Client: The target is a STAS domain-containing protein from Micromonosporaceae: MAFTGITRRAGDAVIGVDLAGELSGPDVVTLQTMIFEAIIEGSPDELIVDLGGVVFLGADGHRALVSGYVVAVEYGTTYRVVSARDQVLGTLRANQTSEMLADSRDLGALLLALLSRPAAGPA

The starting nanobody, numbered sequentially along its chain, is: EVQLVESGGGLVQAGESLRLSCAASGSSVSIGNAGWYRQPPGKQREGVAAIEILDFALYAESVKGRFAISKANAKNTVYLQMNSLRPEDTAVYYCKVYVGRRSYWGQGTQVTVSS

Modelled complex:
Amino acid sequence: MAFTGITRRAGDAVIGVDLAGELSGPDVVTLQTMIFEAIIEGSPDELIVDLGGVVFLGADGHRALVSGYVVAVEYGTTYRVVSARDQVLGTLRANQTSEMLADSRDLGALLLALLSRPAAGPA
Amino acid sequence: EVQLVESGGGLVQAGESLRLSCAASGSSVSIGNAGWYRQPPGKQREGVAAIEILDFALYAESVKGRFAISKANAKNTVYLQMNSLRPEDTAVYYCKVYVGRRSYWGQGTQVTVSS
Repeated sequence: MAFTGITRRAGDAVIGVDLAGELSGPDVVTLQTMIFEAIIEGSPDELIVDLGGVVFLGADGHRALVSGYVVAVEYGTTYRVVSARDQVLGTLRANQTSEMLADSRDLGALLLALLSRPAAGPA
Repeated sequence: EVQLVESGGGLVQAGESLRLSCAASGSSVSIGNAGWYRQPPGKQREGVAAIEILDFALYAESVKGRFAISKANAKNTVYLQMNSLRPEDTAVYYCKVYVGRRSYWGQGTQVTVSS
């Protein structure tokens, strides 16, 4: 079972990575690569990894997320993991990595910014 | 300017081993994060292994336990040790390395595993 990921830039300084499916198995290196490219080449102030569509977080998927945190610290990017629930949230908590999790208020504010970006033109 | 030299590919029989190398050269080069990717015949390029600056390594499930990624910082070189090779490991292998905020791809090296 594969995952899907969509990278979105929100404003000048925020990149969002929206993930769905299962974060495990054969695609975990691809996941890590997406995160590394967003941080290193994207150069955002903040990277938001949205797990809202993720239904399973395996051990290797978890390690990929942790590796993203390590790289974010190295490059001075704020790193937030949002929308984890069910098994995914439990895995993050069980591995004492909940510091990556955004507060629900932080999630709401970020989603509003991403979705409320003004359209170019006549407005 | 950073230049990458990949080496170590070739034709081998199933069960044998190969070691791929990806050497970065240039003034003041320091490899941070790196990875190995492969493109099997008629398929999309896929991630094989990655290593980050603190030497955490990740592997695709199909190669876990058989392949090992490592770095030699003194040589600015990334390696992929490939053991117990199988015909399905046949692909063009590419390294990707990050130096600062730029990434570089190797030219690709063919690995062919006959049964």

Consultant: Every structure and binding effect here is a computed estimate, not a measurement.

Client: For the first step, indicate whether N33->F raises, lowers or preserves predicted binding.

Consultant: It lowers it sharply. The binder's N33, in CDR1, rests against the target's F36 and I40. A phenyl ring might seem to suit those hydrophobic neighbors, but the variant has no reliable pose, which suggests too little room. The starting design remains the incumbent.

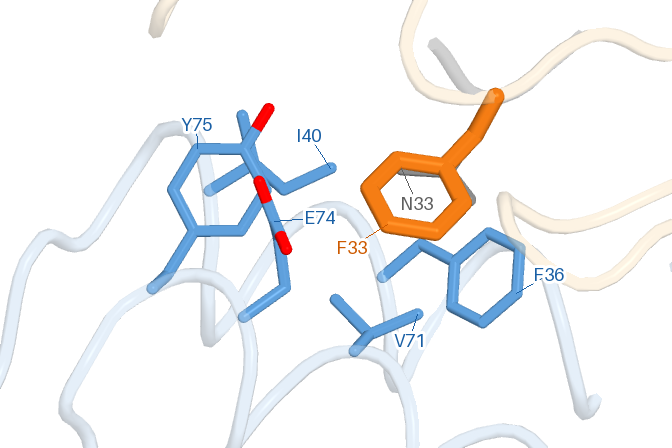
N33->F near the target's F36, I40 and E74, with the old side chain gray, the new one orange and target residues blue. These views use one predicted model apiece and draw its polar contacts as dashes; some don't hold up in repeat predictions, and the text doesn't count them.

Client: Is the A50->Y/A57->N variant predicted to bind worse than the incumbent?

Consultant: Yes, far worse. Both sites are in CDR2: A50 grazes the target's V29 and Q32, while A57 hydrogen-bonds through its backbone to R63. With both enlarged, no convincing complex emerges. Crowding is plausible, but either substitution could be responsible.

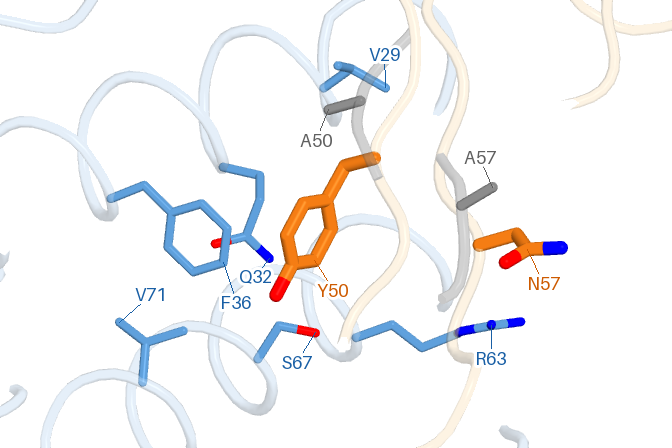
A50->Y/A57->N with the target's V29, Q32, F36 and R63.

Client: Evaluate how E52->N affects this binder.

Consultant: It probably outperforms the incumbent by a wide margin, and takes its place. In CDR2, E52 lies against the target's F36. Asparagine keeps that contact, reaches V70 and hydrogen-bonds to S67. Elsewhere, the binder's N33 gains a hydrogen bond to E74, L54 meets L111, and F56 meets V66. A neutral amide is likely easier than a charged carboxylate to bury on this largely hydrophobic patch.

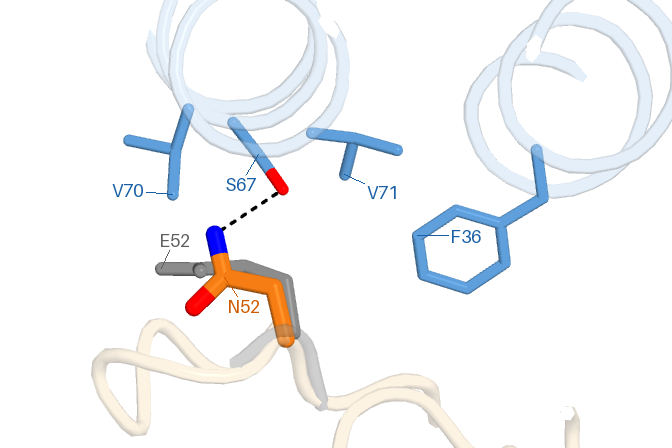
E52->N beside the target's F36, S67 and V70, with the old binder laid onto the new pose.

Client: Is the I53->L/Y98->E variant expected to be worse at binding the target?

Consultant: Yes, much worse, with no dependable pose. I53 in CDR2 leans on the target's E74, and Y98 in CDR3 covers F36, I40 and E41. Glutamate would replace that ring with a negative charge near hydrophobic and acidic residues. That seems the likelier problem, though the two substitutions are not separated.

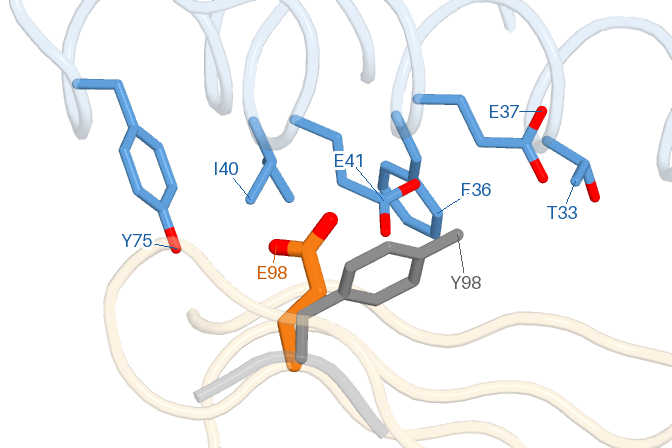
Y98->E near the target's F36, I40 and E41, with the variant laid onto the earlier design's pose.

Client: Indicate whether Y59->T raises, lowers or preserves binding.

Consultant: It is predicted to preserve it, so the incumbent stays. Y59 in CDR2 only brushes the target's G25, V28 and V29, and threonine still brushes both valines. The binder's E61 picks up G25, while L54 loses L111. The ring apparently adds little here.

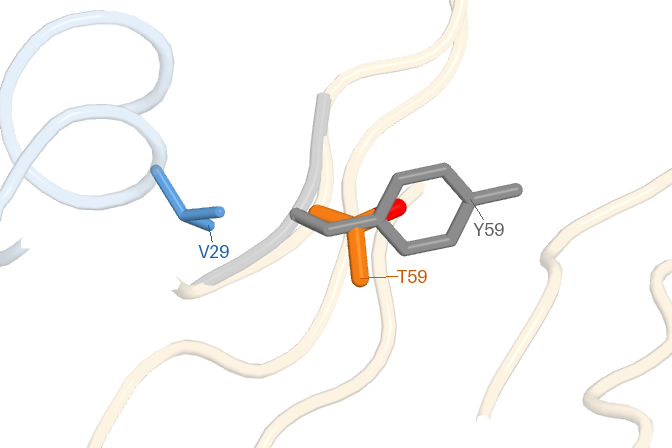
Y59->T beside the target's V29.

Client: Is the L54->Y/L58->Y variant worse than the incumbent?

Consultant: Yes, its predicted binding is far worse. Of these CDR2 leucines, L54 contacts the target's V70 and L111, and L58 nestles among V28, Q32, R63 and A64. With tyrosines, the binder cannot be placed with confidence. One or both sites may not accommodate a longer, rigid side chain with a polar tip.

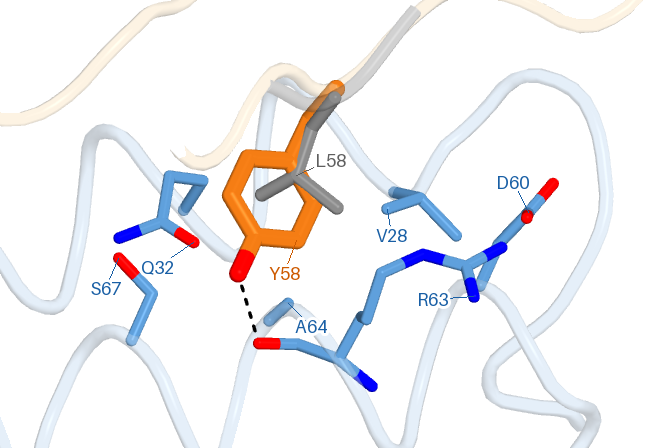
L58->Y among the target's V28, Q32, R63 and A64.

Client: Evaluate N52->D/L58->F against the incumbent.

Consultant: It probably underperforms badly. Aspartate keeps the hydrogen bond to the target's S67 but loses F36 and V70. Phenylalanine retains the leucine's partners and adds S67, yet the binder's N33, L54 and F56 lose their links to E74, L111 and V66. Restoring negative charge at 52 may undo the earlier gain, although the larger ring at 58 could also be responsible.

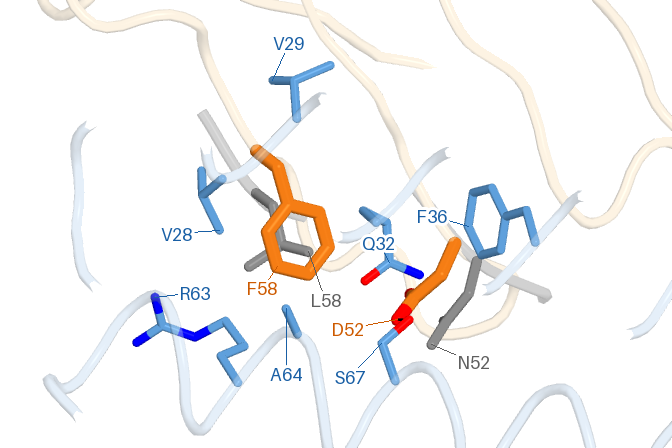
N52->D/L58->F with the target's V28, Q32, F36, R63, A64 and S67.

Client: Is the L54->K/R101->W variant worse at binding the target?

Consultant: Yes, it is predicted to be far worse, and no trustworthy pose forms. R101 in CDR3 hydrogen-bonds to the target's S43 and to the backbone of I39, I40 and Y75, while lying against S43 and Y75. Tryptophan cannot reproduce that fan of donors, and lysine at 54 brings charge to hydrophobic V70. Either could be costly.

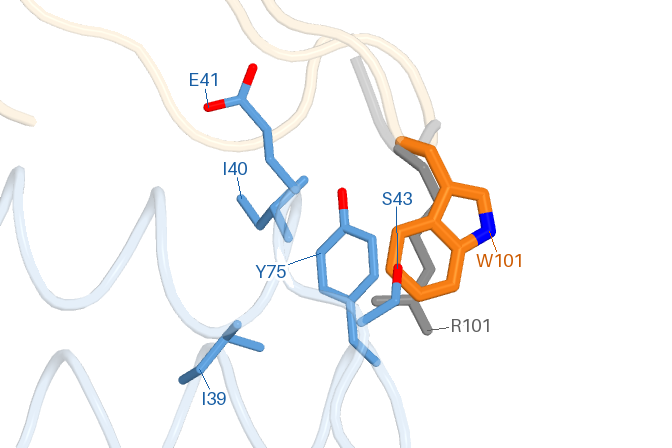
R101->W near the target's I39, I40, S43 and Y75, with the variant laid onto the earlier design's pose.

Client: Indicate whether I53->A/R102->K raises, lowers or preserves binding.

Consultant: It raises predicted binding, and this variant becomes the incumbent. Alanine only skims the target's E74, where isoleucine sat against it. In CDR3, R102 grazes I40, whereas lysine has no lasting partner. The binder's A50 gains F36 and E61 gains G25, while N52 loses F36 and L54 loses L111. The loops may settle differently, but these contacts do not clearly explain the gain, and neither substitution can take sole credit.

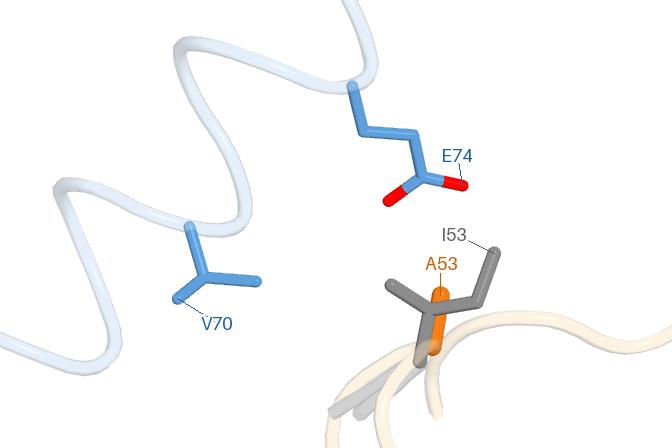
I53->A beside the target's V70 and E74.

Client: Is the A57->Y variant worse than the incumbent?

Consultant: Yes, it is predicted to be worse. A57 now only lightly touches the target's R63. The tyrosine variant hydrogen-bonds to R63 through its backbone, but the ring finds no partner. The contacts do not explain the decline; bulk may simply suit this part of CDR2 poorly.

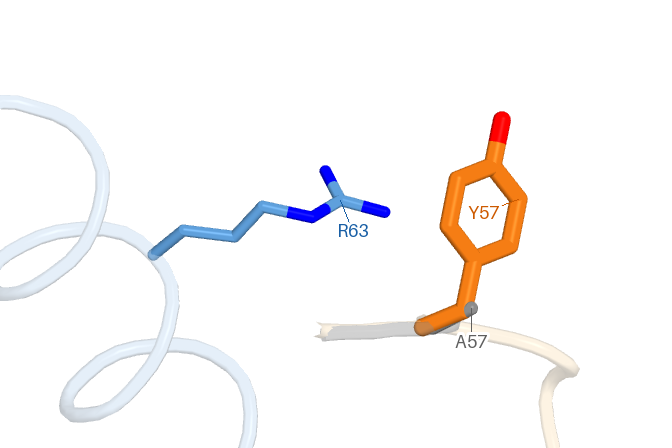
A57->Y beside the target's R63.

Client: Evaluate how F56->Y affects this binder.

Consultant: It probably matches the incumbent, which stays. F56 in CDR2 has only glancing contact with the target's R63 and S67, whereas tyrosine lies against both and V66. The binder's Y98 gains E41, and E61 loses G25. Closer contact here brings no clear predicted benefit.

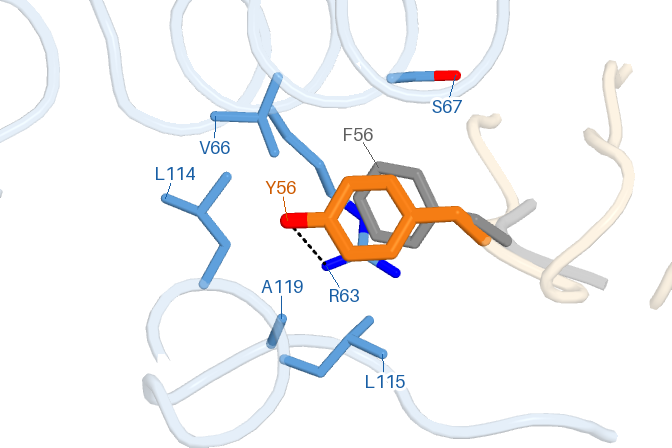
F56->Y with the target's R63, V66 and S67.

Client: Is the A57->G variant worse at binding the target?

Consultant: No, it is predicted to be equivalent, and alanine stays. Glycine makes the backbone hydrogen bond to the target's R63. The binder's Y98 gains E41, while R101 loses its bond to the I40 backbone. The methyl group seems dispensable, consistent with a position that works through its main chain.

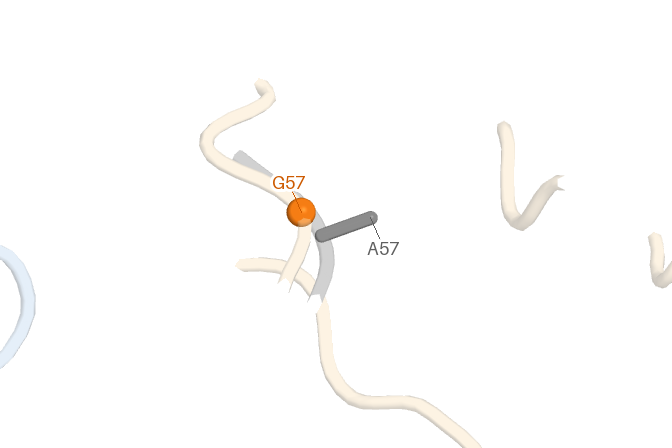
A57->G, with no target residue close enough to be drawn.

Client: Indicate whether L54->P/L58->A raises, lowers or preserves binding.

Consultant: It lowers predicted binding greatly, leaving no credible pose. L54 rests on the target's V70, and L58 on Q32, R63 and A64. Proline restricts the loop's backbone, and alanine removes most of a well-seated side chain. Both could hurt, but their shares are unknown.

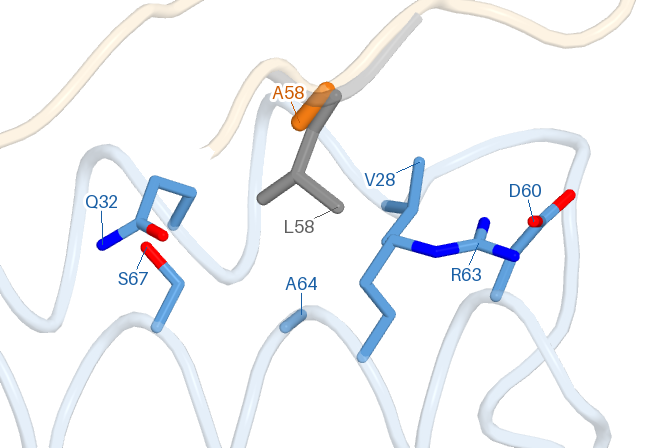
L58->A near the target's Q32, R63 and A64, with the variant laid onto the earlier design's pose.

Client: Is the I51->Y variant worse than the incumbent?

Consultant: Yes, far worse in the prediction. I51 in CDR2 just grazes the target's F36, and tyrosine just grazes Q32. Around it, the binder's A50 loses Q32 and F36, and N33 loses I40, although N52 gains F36, Y98 gains E41 and R101 rests against I40. Position 51 usually points into a nanobody's core, so a large ring may displace the neighbors that do meet the target.

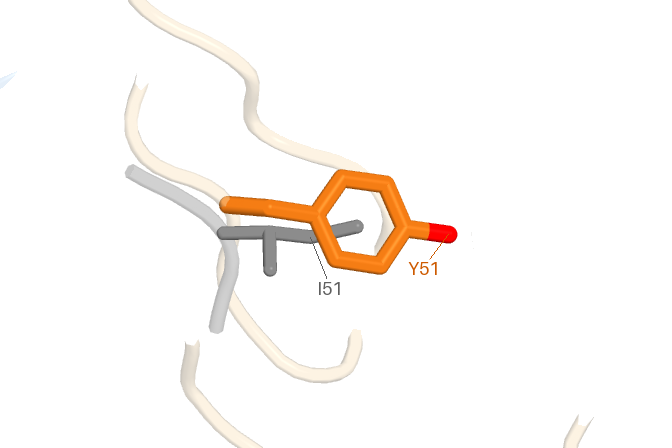
I51->Y, with no target residue near enough to be shown.

Client: Evaluate Y59->F/K96->T against the incumbent.

Consultant: It probably underperforms severely, with no reliable complex. Y59 makes only faint contact with the target's G25, V28 and V29, whereas K96 in CDR3 forms a salt bridge with E37. Since position 59 tolerates threonine, losing the lysine's charge is the likelier cause, though that is not tested alone.

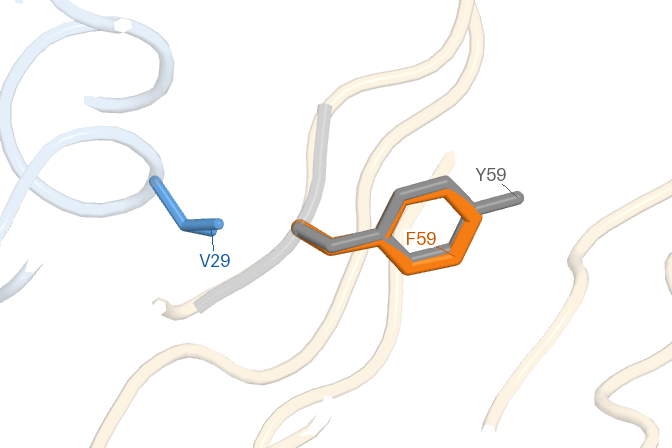
Y59->F beside the target's V29, with the variant laid onto the earlier design's pose.

Client: Is the Y98->L/G100->F variant worse at binding the target?

Consultant: Yes, it is expected to be much worse, and its pose is uncertain. Y98 covers the target's F36 and I40, while G100 hydrogen-bonds through its backbone to Y75. Leucine offers less flat surface, and phenylalanine may obstruct the close approach that glycine allows. Either could unsettle CDR3.

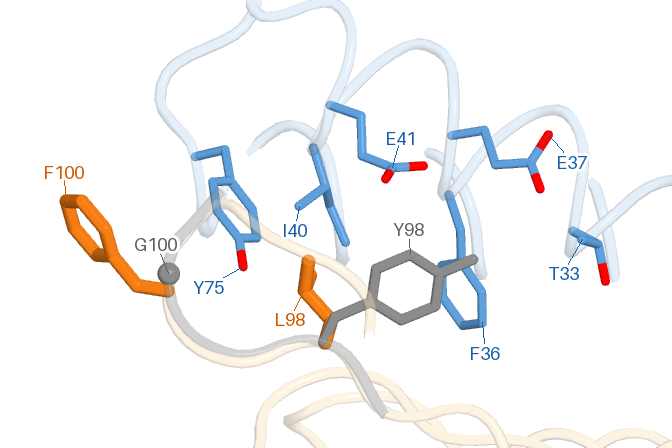
Y98->L/G100->F near the target's F36, I40 and Y75, with the variant laid onto the earlier design's pose.

Client: Indicate whether S103->A raises, lowers or preserves binding.

Consultant: It preserves predicted binding, so the incumbent stands. S103 in CDR3 hydrogen-bonds to the target's E41, which alanine only brushes. However, E41 gains a salt bridge with the binder's K96, plus a hydrogen bond and closer contact with Y98. These neighbors seem to compensate.

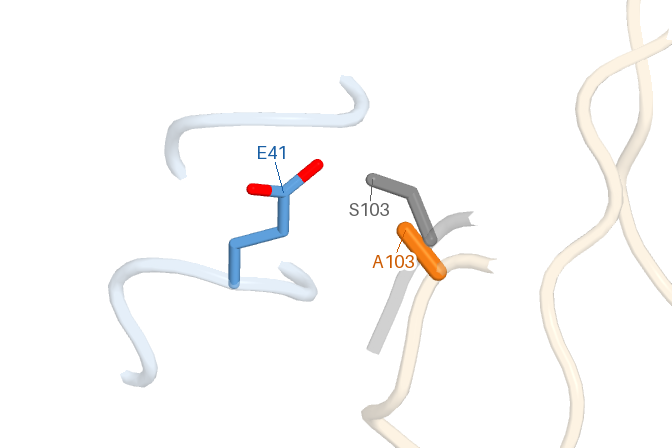
S103->A beside the target's E41.

Client: Which design is best overall?

Consultant: The one carrying E52->N/I53->A/R102->K. It is predicted to bind far better than the start, with moderate confidence in its interface. Its sequence is: EVQLVESGGGLVQAGESLRLSCAASGSSVSIGNAGWYRQPPGKQREGVAAINALDFALYAESVKGRFAISKANAKNTVYLQMNSLRPEDTAVYYCKVYVGRKSYWGQGTQVTVSS

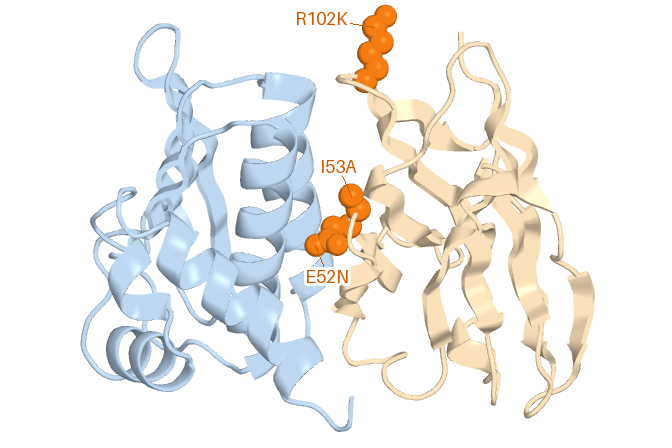
The final complex, with the target pale blue, the binder pale orange and side chains that differ from the start as orange spheres.

Client: What does this target want from a binder?

Consultant: The predictions favor a close fit to its mostly helical face. The clearest lesson is a neutral amide at binder position 52, bonding to the target's S67 beside V70. The target's F36 and I40 are covered by compact N33 and aromatic Y98, with small A50 also against F36. Leucines at 54 and 58 supply hydrophobic contact with V70 and the groove around Q32, R63 and A64.

Around these, the favored design pairs the binder's K96 with E37 and K64 with D60, and hydrogen-bonds Y37 to T33 and N33 to E74. G100 and R101 hold the region around the target's Y75, the arginine also reaching S43 and the I39 and I40 backbone. Support for keeping 50, 54, 58, 96, 98, 100 and 101 comes from paired substitutions, so their individual importance is less certain, as is that of A53 and K102.

The predictions disfavor negative charge at 52 and the aromatic rings tried at 33, 51 and 57. They tolerate tyrosine at 56, glycine at 57, threonine at 59 and alanine at 103, but none offers a clear gain.